Side-chain substitutions in a minibinder modelled against YjcQ

A leucine on a strand of YjcQ, a protein from Bacillota, lies within reach of both interface helices of the 64-residue minibinder examined here. The site also includes an isoleucine, a histidine, a glycine-containing loop and a stretch rich in charged side chains. All structures and binding effects are computed, and none is measured by experiment.

The target sequence, possibly one domain of the protein, is: MELDAKQKVLLAIYTEYQKDLPDMEREISFKNLDLDNKIFRIAIDKLQNEQMINGATIIRGGNSHIPLHVNVGDIKMTRQGIDFVEQKLQIDRTLTGVEKVKVISQNATKWGWEQLKDLAAKVLSEMLK

The starting binder is: SPEERMYENLLRKFQRMLREARREKREYAGSPDYAKLGYLDRTEQEAIDDIREAKRYLRREFGQ

Predicted starting complex, target first:
Amino acid sequence: MELDAKQKVLLAIYTEYQKDLPDMEREISFKNLDLDNKIFRIAIDKLQNEQMINGATIIRGGNSHIPLHVNVGDIKMTRQGIDFVEQKLQIDRTLTGVEKVKVISQNATKWGWEQLKDLAAKVLSEMLK
Amino acid sequence: SPEERMYENLLRKFQRMLREARREKREYAGSPDYAKLGYLDRTEQEAIDDIREAKRYLRREFGQ
Repeated sequence: MELDAKQKVLLAIYTEYQKDLPDMEREISFKNLDLDNKIFRIAIDKLQNEQMINGATIIRGGNSHIPLHVNVGDIKMTRQGIDFVEQKLQIDRTLTGVEKVKVISQNATKWGWEQLKDLAAKVLSEMLK
Repeated sequence: SPEERMYENLLRKFQRMLREARREKREYAGSPDYAKLGYLDRTEQEAIDDIREAKRYLRREFGQ
């Protein structure tokens, strides 16, 4: 499966978003997703510019193309971002959040993407309590 | 100002990341884990670049 960094970040956000009480600040980080920090910051910036998410705060320095920092704690999925993920993964929109995260877990396992698999497992554990 | 303090905090964060990356590179010196060494090299360079850009912004916008 060919996913670029932007799409990887979007899938992680989608997965966390299924919780009743998402914690984007704790879960959505370059370290948790095994991405280079600069690549992660650019991915967040692009996703927001493309209206796949909203609520990110982008902090720029002298180079306006590369953010110095991104605050992710208030990120929300947009309808457009949700539709993109669900269409790409063929997730039926009528599924429960638990069922949707199970589809994410299955795909992460198929792709060998340990970090998304770990996130999905943590989300399922919290949702099934 | 809150904005100036925010960039000063970011500069300190990047300086810590640089020190940590350099420490880890010394710890992993001679390791056969080339993927990890490559990651550490990129992390070091990213911190250097981020320090430079934060300092430039602080100088330009706040007279530092």

On the binder's first helix, Met6, Tyr7, Leu10, Lys13 and Phe14 cover target Ile59, Leu68 and His69. On its second, Arg42, Asp49 and Asp50 form salt bridges with target Asp36, Lys38 and Arg41, respectively. Every substitution is in the binder, and each candidate is made from, and compared with, the best design so far.

The first candidate changes Glu53 to Pro and Ala54 to Tyr in the second helix. Both original residues graze target Leu68, and Glu53 also brushes Gly62 and Asn63. The pair badly hurts predicted binding, and the binder cannot be placed reliably. Proline may disrupt the helix and tyrosine may crowd the interface, but their effects are not separated.

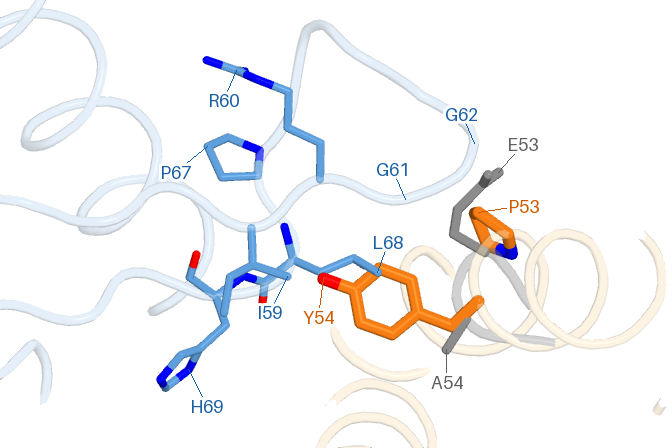
Glu53 to Pro and Ala54 to Tyr are laid onto the earlier pose near target Gly61, Gly62 and Leu68, with old side chains gray, new ones orange and target residues blue. Dashes in these pictures mark polar contacts in a single prediction; the text counts only contacts that most of the models share.

The next substitution is Met17 to Leu in the first helix, where methionine lightly contacts target Phe30 and Asn37. With it, the target is expected to be held much more tightly, and Leu17 is carried forward. Leucine itself only skims target Phe30, Lys31 and Asn37. Elsewhere, binder Glu20 gains a salt bridge to target Lys31, binder Tyr39 gains a hydrogen bond to the target Leu35 backbone, and binder Lys13 trades its hydrogen bond with target His69 for packing. The less flexible leucine may help the surrounding interface settle.

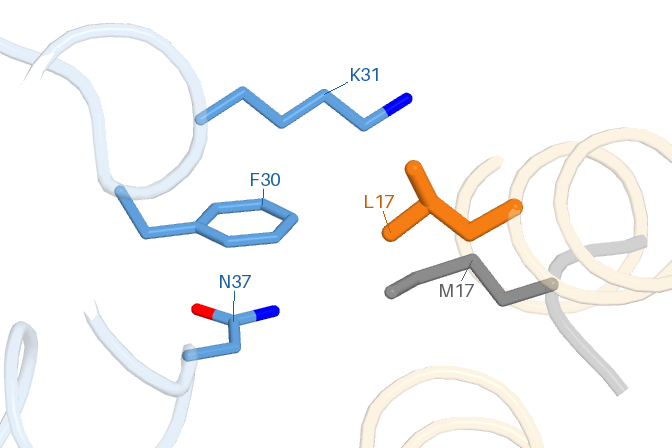
Met17 to Leu is shown with target Phe30, Lys31 and Asn37.

Leu10 to Lys and Lys13 to Tyr alter two first-helix residues that rest against target His69, with Leu10 also meeting Ile59. With both in place, the design is predicted to bind far worse and has no dependable docking arrangement. One plausible cost is putting a charge against the nonpolar target Ile59, although the tyrosine may also contribute.

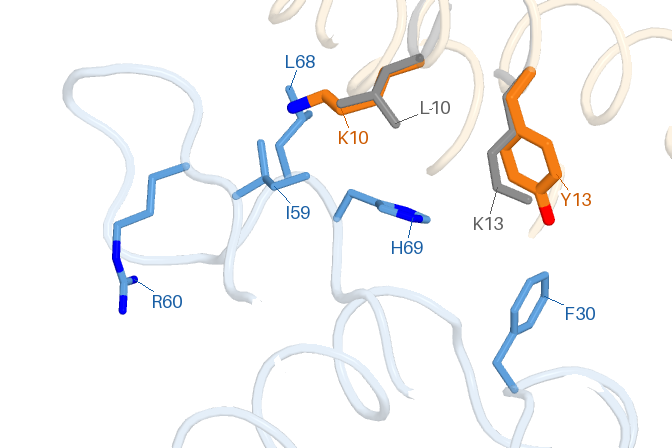
Leu10 to Lys and Lys13 to Tyr are overlaid on the earlier pose beside target Ile59, Leu68 and His69.

Asp49 to Ser and Asp50 to Tyr replace the second-helix partners of target Lys38 and Arg41; Asp50 also lies against target Leu68. Modelled binding drops sharply, leaving the binder's position uncertain. Removing two acids opposite basic residues is a reasonable explanation, as is the added bulk of tyrosine.

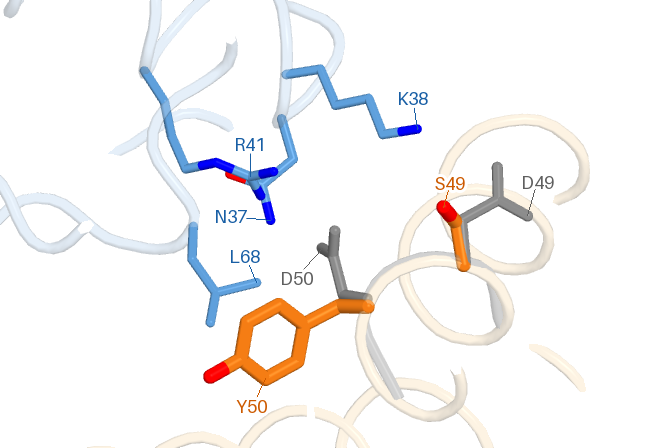
Asp49 to Ser and Asp50 to Tyr are laid onto the earlier pose near target Lys38, Arg41 and Leu68.

Another candidate combines Leu10 to Arg with Glu46 to Lys. Leu10 contacts target Ile59 and His69, while Glu46, on the second helix, lies against target Asn37 and Lys38 and hydrogen bonds to the Asn37 backbone, close to the like-charged Asp36. Relative to the best design so far, the pair is predicted to be highly detrimental, and no credible complex emerges. Lysine might seem a good neighbor for target Asp36, but it cannot accept a backbone hydrogen bond as glutamate can. Arg10 also brings charge to a nonpolar contact, so either change could be responsible.

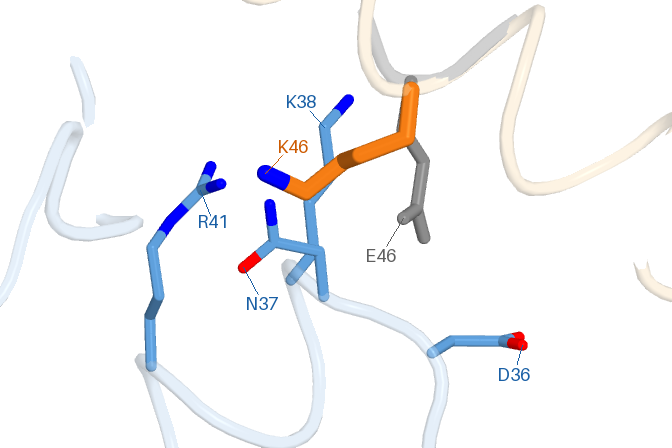
Glu46 to Lys is overlaid on the earlier pose beside target Asp36, Asn37 and Lys38.

Leu17 to Arg comes together with Glu53 to Asp. The leucine sits loosely by target Phe30, Lys31 and Asn37, and the glutamate rests on target Gly61 and Leu68. These substitutions appear to impair computed binding. Arg17 meets target Phe30 and hydrogen bonds to Asn37 but approaches the positive Arg41, while Asp53 keeps only a faint contact with target Leu68. Charge repulsion and lost reach may outweigh the new bond.

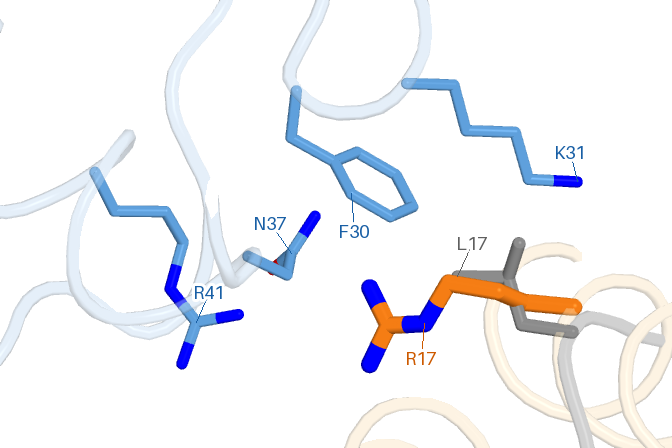
Leu17 to Arg is shown among target Phe30, Lys31, Asn37 and Arg41.

Consider next Leu10 to Val and Lys13 to His, where both original residues contact target His69 and the leucine also touches Ile59. The pair helps predicted binding, and both substitutions are retained. Val10 now lies against target Leu68 and His69, and His13 against His69. Binder Glu24 gains a salt bridge to target Lys31, whereas binder Asp49 loses its bridge to target Lys38 and binder Asp50 its contact with target Leu68. The shorter side chains may let the first helix seat better, though neither can be credited alone.

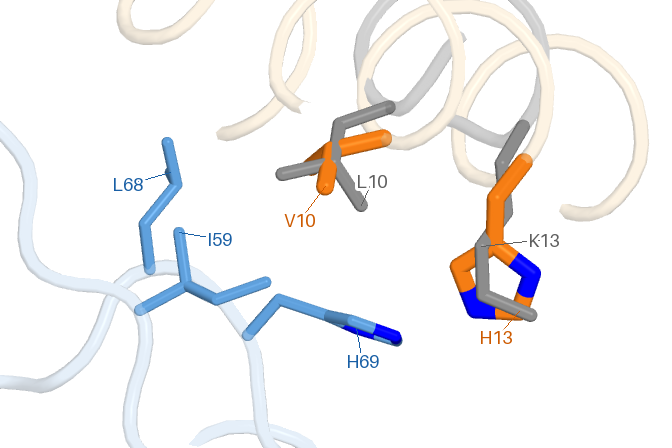
Leu10 to Val and Lys13 to His are shown with target Ile59, Leu68 and His69.

In the second helix, Glu46 to Asp shortens the acid bonded to the target Asn37 backbone, and Tyr57 to Arg replaces a ring lying over target Gly61 and Gly62. Should these be adopted, the target is expected to be held far more weakly. Asp46 loses the hydrogen bond and only grazes target Asn37 and Lys38, while Arg57 bonds to the target Arg60 backbone in place of the glycine contacts. Aspartate may be too short, and a flat ring may suit the glycine loop better than arginine.

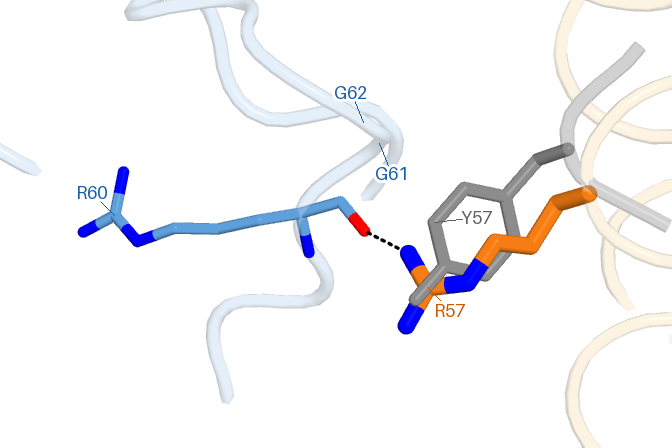
Tyr57 to Arg is shown beside target Arg60, Gly61 and Gly62.

Met6 to Leu and Phe14 to His change first-helix residues that lean on target Ile59 and Leu68, respectively. With these in place, the design binds better in the prediction and becomes the best design so far. Leu6 keeps the Ile59 contact, and His14 hydrogen bonds to the target Leu68 backbone. Binder Val10 also reaches target Ile59, and binder Glu53 bonds to the target Gly62 backbone. Histidine may help by satisfying a polar backbone group that phenylalanine cannot, but its effect is not isolated from that of Leu6.

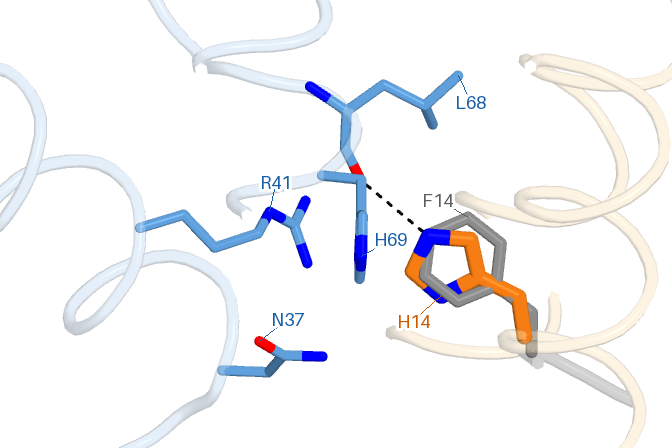
Phe14 to His is shown with target Asn37, Arg41, Leu68 and His69.

The following candidate carries Val10 to Leu and Glu53 to Met. Valine contacts target Ile59, Leu68 and His69, and glutamate touches target Leu68 while bonding to the Gly62 backbone. Binding falls in the model. Leu10 has the same partners as valine, and Met53 lies against target Gly61 and Leu68 without the hydrogen bond. That lost bond or the extra bulk at position 10 could account for the decline.

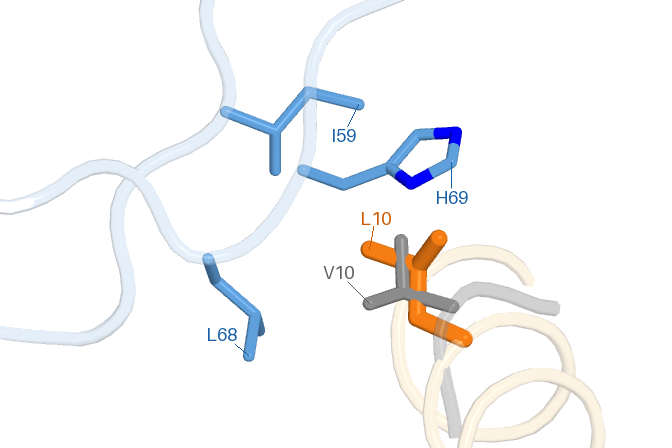
Val10 to Leu is shown against target Ile59, Leu68 and His69.

Glu46 to Lys is now paired with Ala54 to Val. At this stage the glutamate bonds to the backbones of both target Asn37 and Lys38, and the alanine just reaches target Leu68. The combination is predicted to be very damaging to binding and yields no trustworthy placement. Loss of the backbone bonds is a likely cause, although valine, which favors helices less than alanine, may add to it.

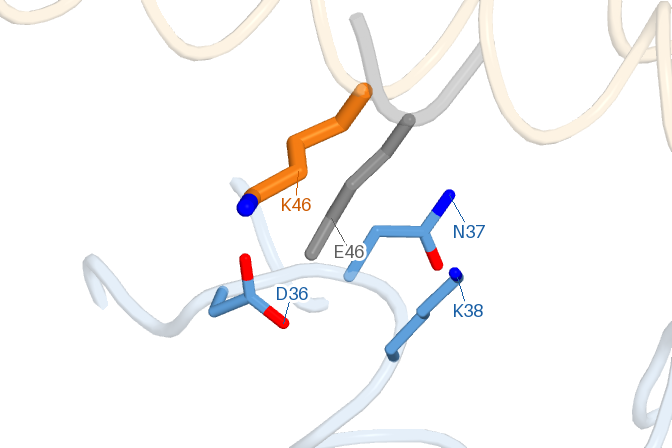
Glu46 to Lys is shown near target Asp36, Asn37 and Lys38.

Tyr39 to Phe and Glu53 to Arg both fall in the second helix. Tyr39 bonds to the backbones of target Phe30 and Leu35 and rests against Asp34 and Leu35, while Glu53 engages target Gly62 and Leu68. The pair appears to have little effect on computed binding and is not kept. Phe39 loses the hydrogen bonds but contacts target Phe30, Asp34 and Leu35. Arg53 still touches target Leu68 and bonds to the Arg60 and Ile66 backbones, though near the like-charged Arg41. Binder Tyr7 shifts its backbone bond from target Arg60 to Gly61. Gains and losses may roughly cancel.

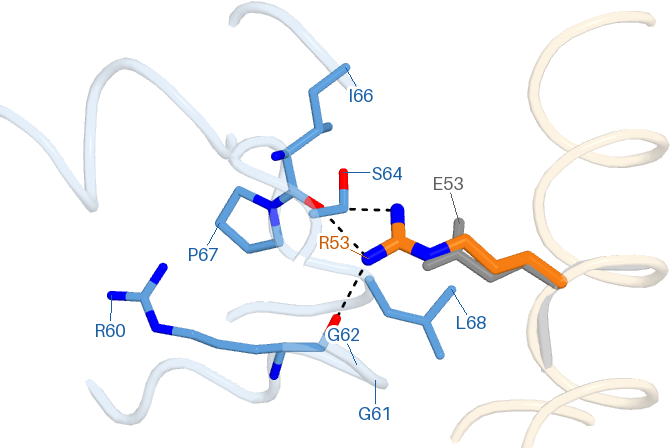
Glu53 to Arg is shown with target Arg60, Gly62, Ile66 and Leu68.

Asp49 to Glu lengthens a second-helix acid that now has only marginal contact with target Lys38. It leaves predicted binding essentially unchanged, so Asp49 stays. Glutamate restores the salt bridge to Lys38, which suggests that this pairing adds little, perhaps because water competes for both charges.

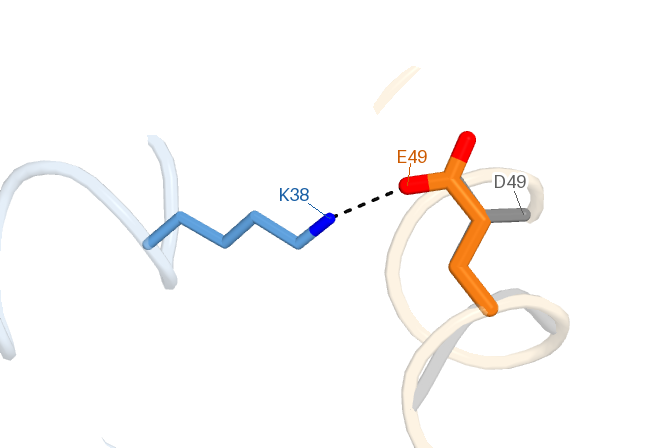
Asp49 to Glu is shown opposite target Lys38.

Glu20 to Gln removes the charge from a first-helix residue that forms a salt bridge with target Lys31. The target is expected to be held about equally tightly, and Glu20 remains. Glutamine hydrogen bonds to the same lysine, so a neutral polar partner seems sufficient.

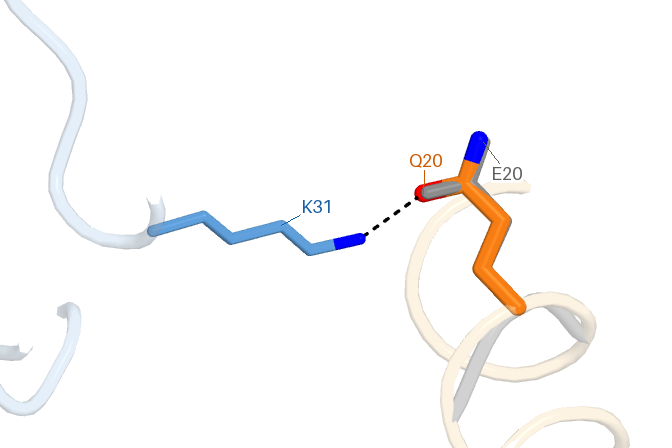
Glu20 to Gln is shown beside target Lys31.

Leu6 to Ile and Glu20 to Met alter the contact with target Ile59 and the bridge to target Lys31. With both in place, modelled binding is about the same, and neither is adopted. Ile6 preserves the nonpolar contact, whereas Met20 scarcely reaches the lysine. The bridge from position 20 seems dispensable, possibly because binder Glu24 is also available to pair with target Lys31.

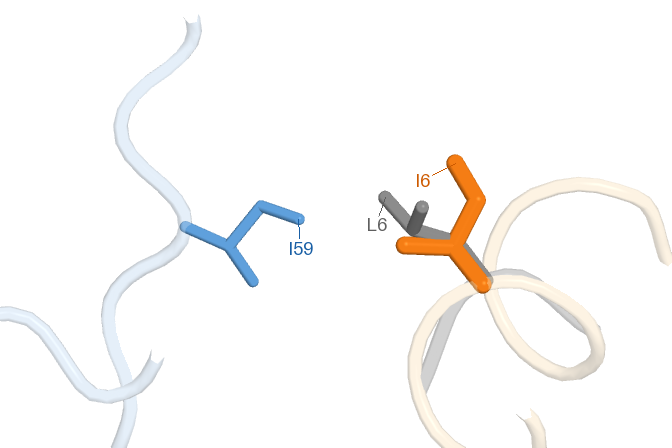
Leu6 to Ile is shown against target Ile59.

Tyr39 to Trp enlarges the ring that engages target Phe30, Asp34 and Leu35. Computed binding holds steady, and tyrosine is retained. Tryptophan keeps a bond to the target Leu35 backbone and lies against Phe30 and Lys31. Together with the phenylalanine candidate, this suggests that the position accepts several aromatic side chains.

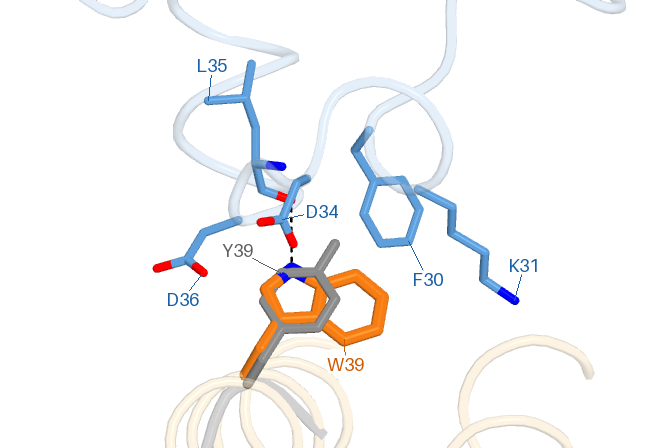
Tyr39 to Trp is shown among target Phe30, Lys31, Asp34 and Leu35.

Glu46 to Asp and Glu53 to Tyr replace two acids that bond to the target backbone, the former at Asn37 and Lys38 and the latter at Gly62. Compared with the best design so far, this is predicted to be detrimental. Asp46 touches target Lys38 without those bonds, and Tyr53 makes only glancing contact with target Gly61, Asn63 and Leu68. Losing backbone bonds at either position, or both, is the probable cause.

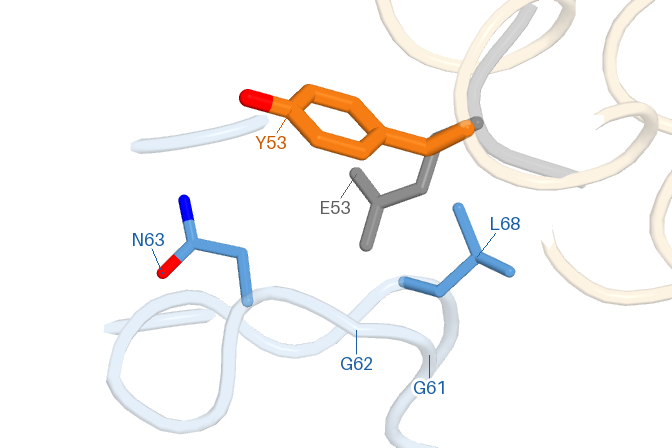
Glu53 to Tyr is shown near target Gly61, Gly62, Asn63 and Leu68.

Leu6 to Tyr and Glu46 to Arg change the leucine on target Ile59 and the glutamate bonded to target Asn37 and Lys38. They appear to impair predicted binding severely, and no well-defined complex results. The outcome resembles those with lysine at position 46, suggesting that a positive side chain is unsuitable there, although the larger Tyr6 could also interfere.

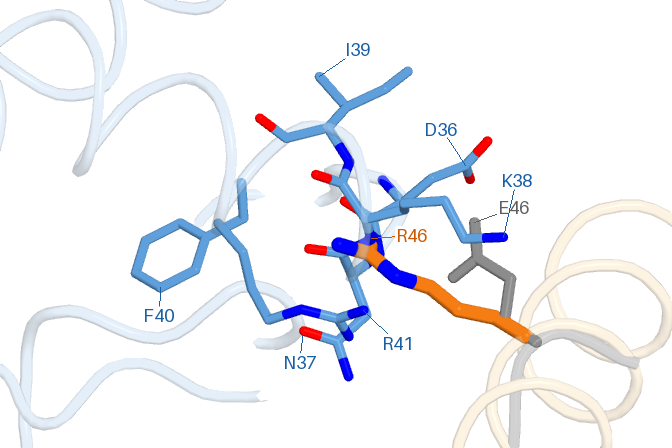
Glu46 to Arg is laid onto the earlier pose near target Asp36, Asn37, Lys38 and Arg41.

The best design overall carries Met6 to Leu, Leu10 to Val, Lys13 to His, Phe14 to His and Met17 to Leu. It is predicted to bind far better than the starting binder, and its interface is modelled with confidence.

Its sequence is: SPEERLYENVLRHHQRLLREARREKREYAGSPDYAKLGYLDRTEQEAIDDIREAKRYLRREFGQ

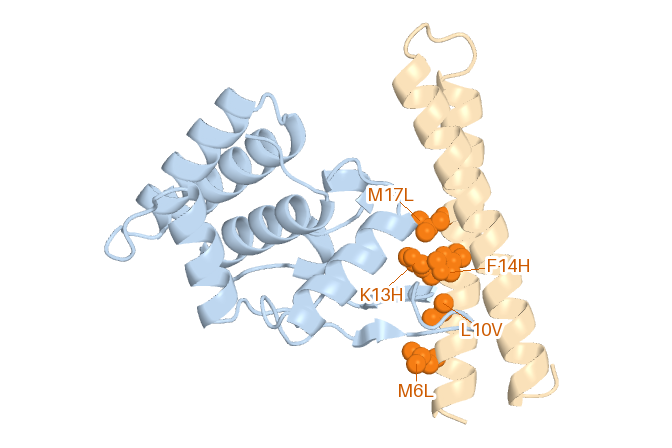
The whole final complex is shown with the target pale blue, the binder pale orange and the side chains that differ from the start as orange spheres.

On the binder's first helix, the predictions favor compact side chains facing target Ile59, Leu68 and His69: leucine or isoleucine at 6, valine at 10, and histidines at 13 and 14, the latter bonding to the target backbone. These preferences come from paired substitutions, and the neighboring Tyr7 is present throughout. Leucine at 17, beside target Phe30, gives the only predicted gain traced to a single substitution.

On the second helix, the predictions favor glutamate at 46, long enough to reach the backbone of target Asn37 and Lys38. Every candidate that replaces it fares worse, though each carries a second change. Position 53 seems to prefer a long polar side chain that can bond to the target backbone, and position 39 accepts all three aromatic residues examined. Binder Arg42 and Asp50 pair with target Asp36 and Arg41, and binder Tyr57 covers target Gly61, but their individual contributions are untested. Salt bridges from binder positions 20 and 49 appear to matter little. Subject to the same caution about paired changes, the predictions argue against positive charge at 10, 17 or 46, shorter acids at 46 or 53, proline within the second helix, and larger side chains at 50 or 54.